Mutating a minibinder against a grass PUB domain

The target is a PUB domain-containing protein from Poaceae.

Target sequence: MQAERRRGLGLPRENTVASPPIVTLAKVKPIEPIVTSEQLRDCLRNLKKNHKDDNVRVKRAFQILLKIVANIVKNPEEEKFRRIRLNNPVFKDRVGNLQGGVEFLELCGFQKLRNNSYLVMPRGKVDVALLNAAGVQIASAMENPYFGLLSK

Starting binder sequence: SEESESSSLSASERKAIRKYLKLAKKVSKELLKELMKELKKSGDSGDLSIEELLRFMDEENSKLKSQ

Here is the predicted structure of the unmutated complex.
Amino acid sequence: MQAERRRGLGLPRENTVASPPIVTLAKVKPIEPIVTSEQLRDCLRNLKKNHKDDNVRVKRAFQILLKIVANIVKNPEEEKFRRIRLNNPVFKDRVGNLQGGVEFLELCGFQKLRNNSYLVMPRGKVDVALLNAAGVQIASAMENPYFGLLSK
Amino acid sequence: SEESESSSLSASERKAIRKYLKLAKKVSKELLKELMKELKKSGDSGDLSIEELLRFMDEENSKLKSQ
Repeated sequence: MQAERRRGLGLPRENTVASPPIVTLAKVKPIEPIVTSEQLRDCLRNLKKNHKDDNVRVKRAFQILLKIVANIVKNPEEEKFRRIRLNNPVFKDRVGNLQGGVEFLELCGFQKLRNNSYLVMPRGKVDVALLNAAGVQIASAMENPYFGLLSK
Repeated sequence: SEESESSSLSASERKAIRKYLKLAKKVSKELLKELMKELKKSGDSGDLSIEELLRFMDEENSKLKSQ
């Protein structure tokens, strides 16, 4: 079945007739949705909110996220800092099993490989400005008594 | 008014970046201590997951020390 999976796209009918689609975005290095500092902060806030009774787990998650981001910013050419084994039990226990942990890394430019073995940030996805924004948000969350003192 | 997208950083932004990087350095030491303690608790099994995370952290530190 060559085209059966076209659900949710509606692509079939009109686009099959026409000349090349107007994919200006693909042509101009796409204007992808920009990840903002607010989105980064909201992700951290949700992680904290969903685990508000476990300050130790939240602190450990933020520490690892901060370390990952800082490693890449300091050595953006080092491929080993841009690969994380998803099945690593320490990573799973401290980040992967917490809501928002992997999502935050995906906002930073990590992508899950198809076999779900690794989170990988391709070299072309390294955005130092974005990573710095992420690090600033993590540090702000860790430093802010509001994040740690609002047990509710 | 594309200052929000500018590649140049304000003094405030540079300060915030220096601050988070300093915190990350401090966190690296704390994180290493915690992982070493967990490795001891695992006993002789030497949980491979903990060892791999320690190698990741150690490779970063080795780069600063050796070279």

Every structure here, and every gain, loss or tie, is computed rather than measured.

Mutant 1 is S28G+L32V+M57L. Binder Ser28 hydrogen-bonds to target Lys67, Met57 rests against the same lysine, and Leu32 has no steady contact. This sequence is predicted to bind more tightly and becomes the best design so far. Gly28 only grazes the lysine, but Leu57 reaches target Ile64 as well, and binder Phe56 picks up target Lys80. Better hydrophobic packing may outweigh the lost hydrogen bond, though no single mutation can be credited.

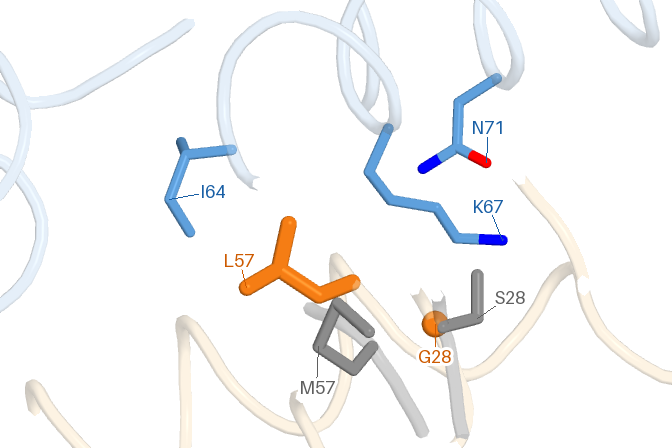
M57L and S28G beside target Ile64, Lys67 and Asn71, with old side chains gray, new ones orange and target residues blue. Dashes in these pictures mark polar contacts in a single prediction; the discussion ignores those that don't recur across predictions.

Mutant 2 is E2L+L53K+F56L. Binder Glu2 is free, Leu53 touches target Val90, and Phe56 lies against target Ile68, Lys80 and Phe81, with a backbone hydrogen bond to Asn71. The interface is likely about as good as that of mutant 1, which stays. Yet the pose shifts, no new residue makes steady contact, and links to target Arg85, Asn88 and Pro89 disappear. The contacts do not explain the tie.

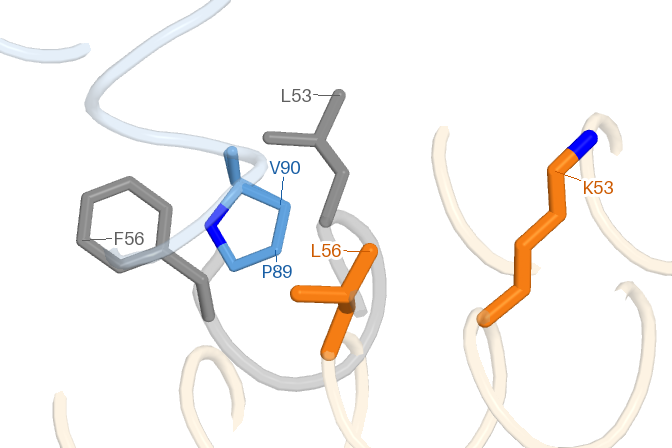
F56L and L53K with target Pro89 and Val90, the old binder laid onto the new pose.

Mutant 3 is N61E, at a binder position with no lasting target contact. It probably binds the same as the best design so far and is not kept. Glu61 is equally uninvolved, which would account for the tie, although binder Phe56 lets go of target Lys80.

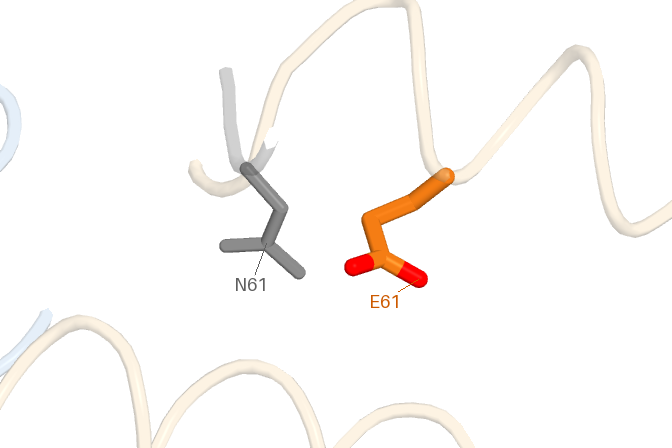
N61E, the old binder laid onto the new pose, with no target residue near enough to draw.

Mutant 4 is S4R+K19N+L31F. Binder Ser4 is free, Lys19 forms a salt bridge with target Glu143, and Leu31 sits against target Gln63 and Ile64. Together, the mutations appear to disfavor predicted binding strongly. Asn19 loses the bridge, Phe31 merely brushes Gln63, and the shifted binder gives up target Arg85, Pro89 and Arg94. Either the missing charge or the bulky ring could be responsible.

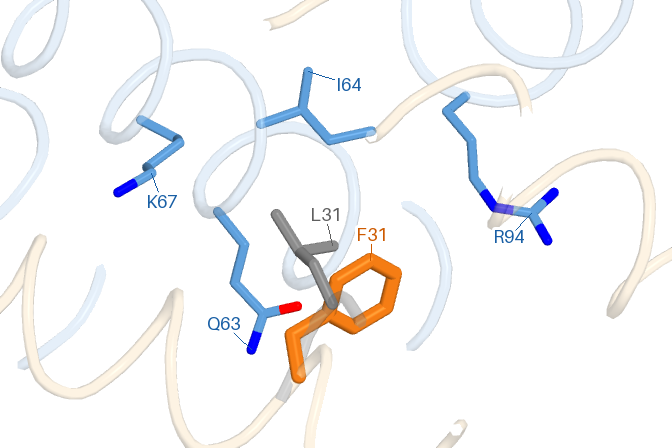
L31F among target Gln63, Ile64, Lys67 and Arg94.

Mutant 5 is Y20K+S49T+E60D. Binder Tyr20 nestles among target Leu66, Ala70, Gly135 and Val136 and hydrogen-bonds to Asn132. Binder Ser49 meets target Asn88 and Pro89, while Glu60 is free. The result is a large loss in predicted binding, and no reliable pose emerges. Putting a charged lysine into the tyrosine's mostly nonpolar site is the likeliest cause, though it is not tested alone.

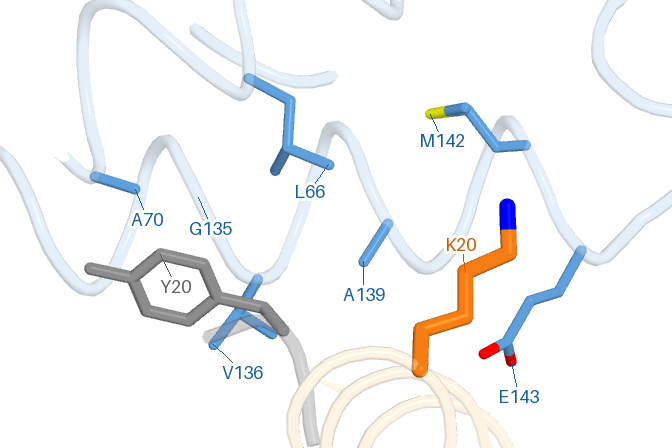
Y20K laid onto the earlier design's pose, near target Leu66, Ala70, Gly135 and Val136.

Mutant 6 is E60Y, replacing a binder glutamate that holds no steady contact. This sequence is expected to bind more loosely. Tyr60 finds no partner either, but the pose shifts, and binder Ser49 and Leu53 leave target Asn88, Pro89 and Val90. The effect seems indirect, perhaps from losing a negative charge near a lysine- and arginine-rich surface.

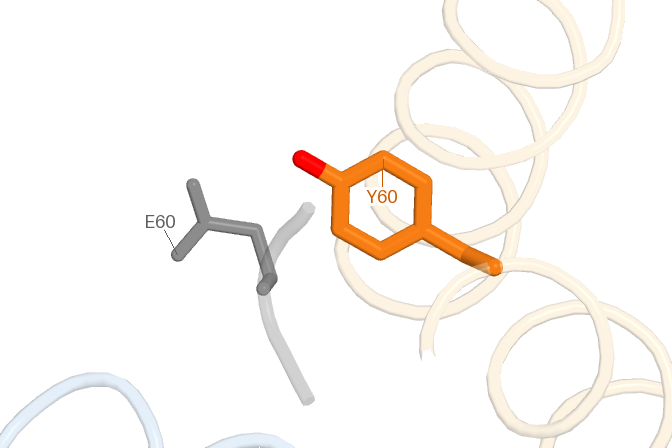
E60Y, the old binder laid onto the new pose, with no target residue within drawing range.

Mutant 7 is L31Y, changing the binder leucine that touches target Gln63 and Ile64. The modelled interface is far worse than that of the best design so far. Tyr31 hardly reaches Gln63, and the binder adopts a different pose. This single mutation suggests that an aromatic ring fits poorly here, which may also explain mutant 4.

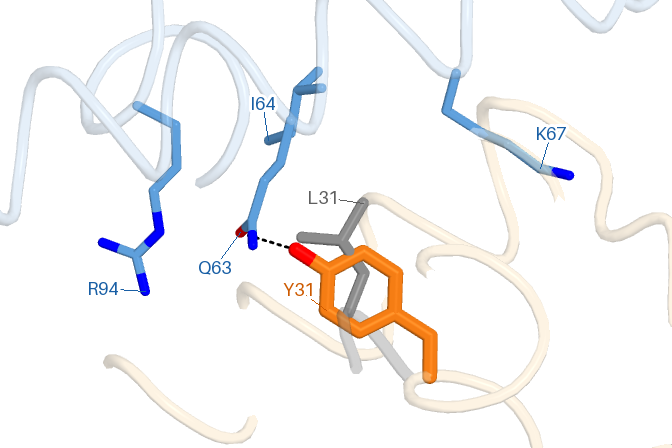
L31Y beside target Gln63, Ile64, Lys67 and Arg94.

Mutant 8 is L53I+L57F+E59P. Binder Leu53 contacts target Val90, Leu57 contacts target Ile64 and Lys67, and Glu59 pairs with target Lys80. The mutant probably binds about as well as mutant 1, which is retained. Phe57 keeps both partners and adds a backbone hydrogen bond to the lysine, Pro59 meets target Phe81, and binder Leu48 takes over Val90 from Ile53. These gains may be offset by lost contacts with target Asn88, Pro89 and Lys80, which now has the like-charged binder Arg55 nearby.

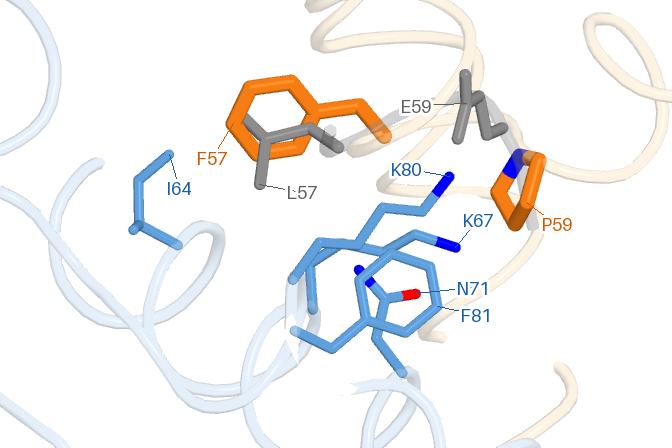
L57F and E59P with target Ile64, Lys67, Asn71, Lys80 and Phe81.

Mutant 9 is E2K+E34I+L53F. Binder Glu2 is free, Glu34 forms a salt bridge with target Arg94, and Leu53 leans on target Val90. In the prediction, the combination heavily disfavors binding and leaves no trustworthy pose. Isoleucine cannot pair with the arginine, phenylalanine may crowd the valine, and the binder becomes more positive, but these effects cannot be separated.

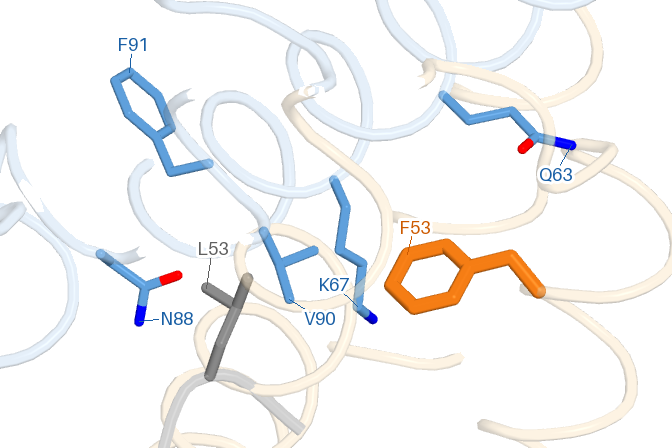
L53F laid onto the earlier design's pose, near target Asn88, Val90 and Phe91.

Mutant 10 is I50L+F56I+L57K. Binder Ile50 touches target Val90, Phe56 meets target Ile68, Asn71, Lys80 and Phe81, and Leu57 meets target Ile64 and Lys67. Predicted binding is at parity with the best design so far, which stays. In a shifted pose, Leu50 skims target Phe91, Ile56 and Lys57 hold nothing steadily, and links to target Arg85, Asn88 and Pro89 vanish. As with mutant 2, the contacts leave the tie unexplained.

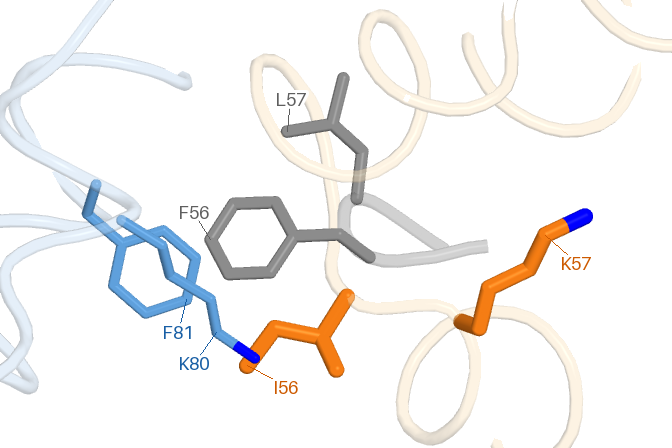
F56I and L57K with target Lys80 and Phe81, the old binder laid onto the new pose.

Mutant 11 is F56W, enlarging the binder residue that contacts target Ile68, Asn71, Lys80 and Phe81. This sequence is computed to bind with essentially unchanged tightness and is set aside. Trp56 keeps target Ile68 and trades the other partners for Ile84, apparently an even exchange.

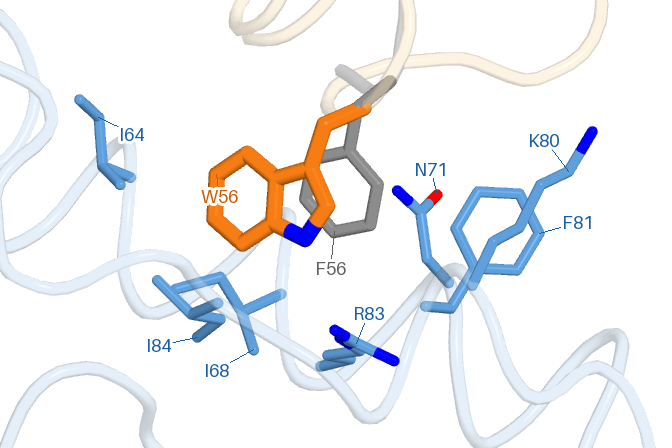
F56W among target Ile68, Asn71, Lys80, Phe81 and Ile84.

Mutant 12 is S49E. Binder Ser49 touches target Pro89 and makes a backbone hydrogen bond to Asn88. The interface is likely better than that of mutant 1, so this becomes the best design so far. Glu49 keeps both contacts and also packs against the asparagine. Binder Glu52 and Phe56 settle against target Arg85 and Arg83, and Glu59 pairs with target Lys74, while the Glu34 salt bridge and the Phe56 contact with target Lys80 lapse. A longer, acidic side chain plausibly seats this binder helix better on a basic surface.

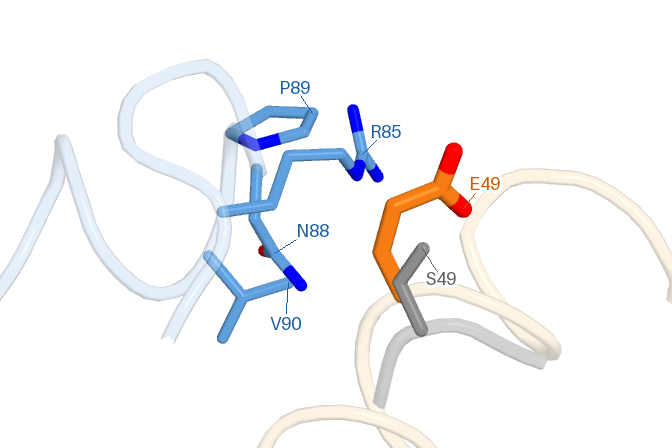
S49E beside target Arg85, Asn88, Pro89 and Val90.

Mutant 13 is L23M+E34I+E49R. Binder Leu23 rests on target Leu66, Ala139 and Met142, Glu34 now just grazes target Arg60, and Glu49 holds target Asn88 and Pro89. The mutant probably binds far worse than mutant 12, and its pose is undetermined. Reversing the charge at position 49 may repel target Arg85, but E34I also features in mutant 9, so the blame is uncertain.

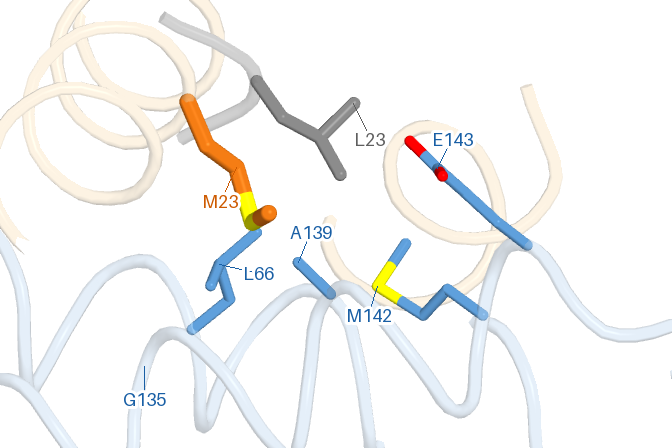
L23M laid onto the earlier design's pose, near target Leu66, Ala139 and Met142.

Mutant 14 is A24M+V27Q+E52Y. Binder Ala24 touches target Leu66, Val27 touches target Gln63, and Glu52 makes a salt bridge with target Arg85 and a hydrogen bond to Asn88. These mutations appear to disfavor predicted binding sharply, and no dependable pose is found. Methionine may not fit the alanine's space, glutamine is longer and more polar than valine, and tyrosine cannot form the bridge. Any of these could contribute.

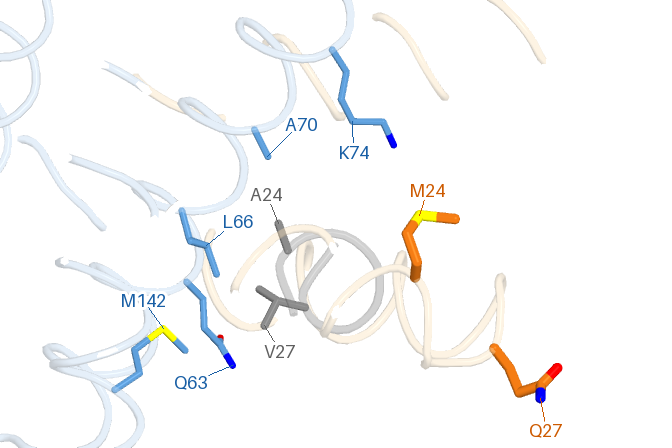
A24M and V27Q laid onto the earlier design's pose, near target Gln63, Leu66 and Ala70.

Mutant 15 is L21F+L31E+F56W. Binder Leu21 contacts target Ala70 and Lys74, Leu31 contacts target Gln63 and Ile64, and Phe56 contacts target Ile68, Phe81, Arg83 and Ile84. The computed result is a steep loss relative to the best design so far. Phe21 adds target Val73, Glu31 loses Ile64, and Trp56 moves toward target Lys67, Asn71 and Lys74. The shifted binder forms new links through Asp47 and Glu52, but Glu49 comes away. F56W was neutral earlier, so suspicion falls mainly on L31E, which, like both aromatic replacements, gives up target Ile64.

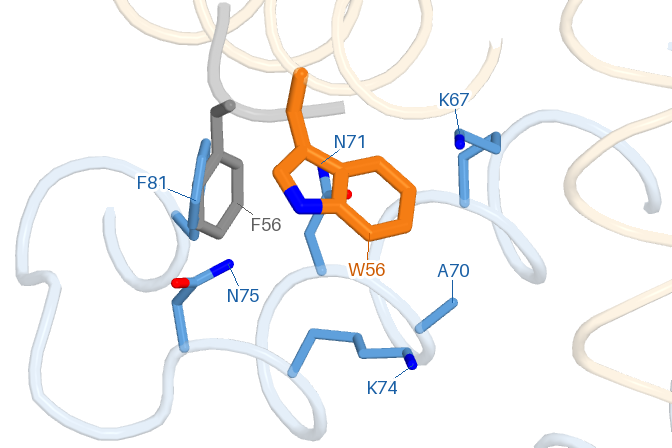
F56W with target Lys67, Asn71, Lys74 and Phe81, the old binder laid onto the new pose.

Mutant 16 is Y20F. Binder Tyr20 touches target Leu66, Ala70, Gly135 and Val136 and hydrogen-bonds to Asn132. This sequence is predicted to bind more loosely. Phe20 keeps the nonpolar partners and adds target Val69, but loses Asn132. New contacts from binder Val27 to target Leu66 and from Glu34 to target Arg94 do not compensate, suggesting that the hydroxyl itself matters.

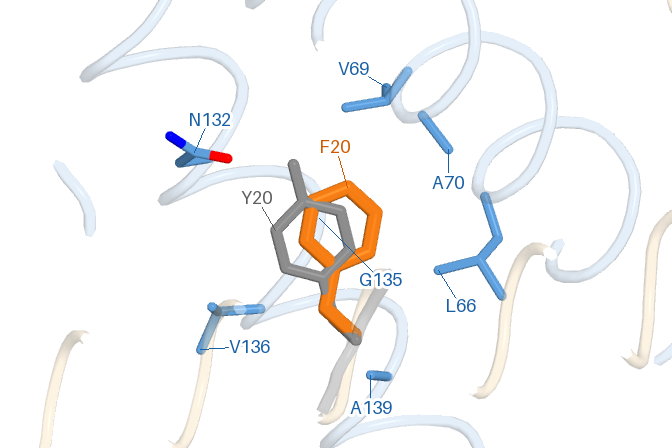
Y20F among target Leu66, Val69, Ala70, Asn132, Gly135 and Val136.

The best design overall is mutant 12, which carries S28G+L32V+M57L+S49E. It has a confidently modelled interface and is predicted to bind far better than the starting binder.

Final binder sequence: SEESESSSLSASERKAIRKYLKLAKKVGKELVKELMKELKKSGDSGDLEIEELLRFLDEENSKLKSQ

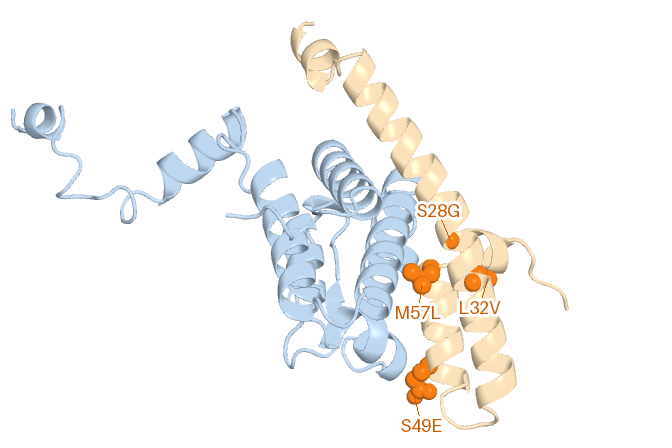
The final complex, with the target pale blue, the binder pale orange and the side chains that differ from the start as orange spheres.

Along the binder's long helix, the predictions favor tyrosine at position 20, with its ring beside target Leu66, Ala70 and Val136 and its hydroxyl reaching Asn132. They favor leucine at 31, against target Gln63 and Ile64. Binder Leu21, Leu23, Ala24 and Val27 complete this nonpolar face, and Lys19 pairs with target Glu143, though none of these is changed alone.

Farther along the binder, the predictions favor acidic side chains: Glu49 at target Asn88 and Pro89, Glu52 at Arg85, and Glu59 at Lys67 and Lys74. Binder Glu38 likewise pairs with target Arg94. Binder Leu53, Phe56 and Leu57 cover target Val90, Ile68 and Ile64, respectively, but each tolerates some replacements. The models argue against aromatic residues at 31, losing the hydroxyl at 20 and replacing Glu60 with tyrosine. Less certainly, they argue against charge at 20 or 31, bulk at 24, isoleucine at 34 and arginine at 49.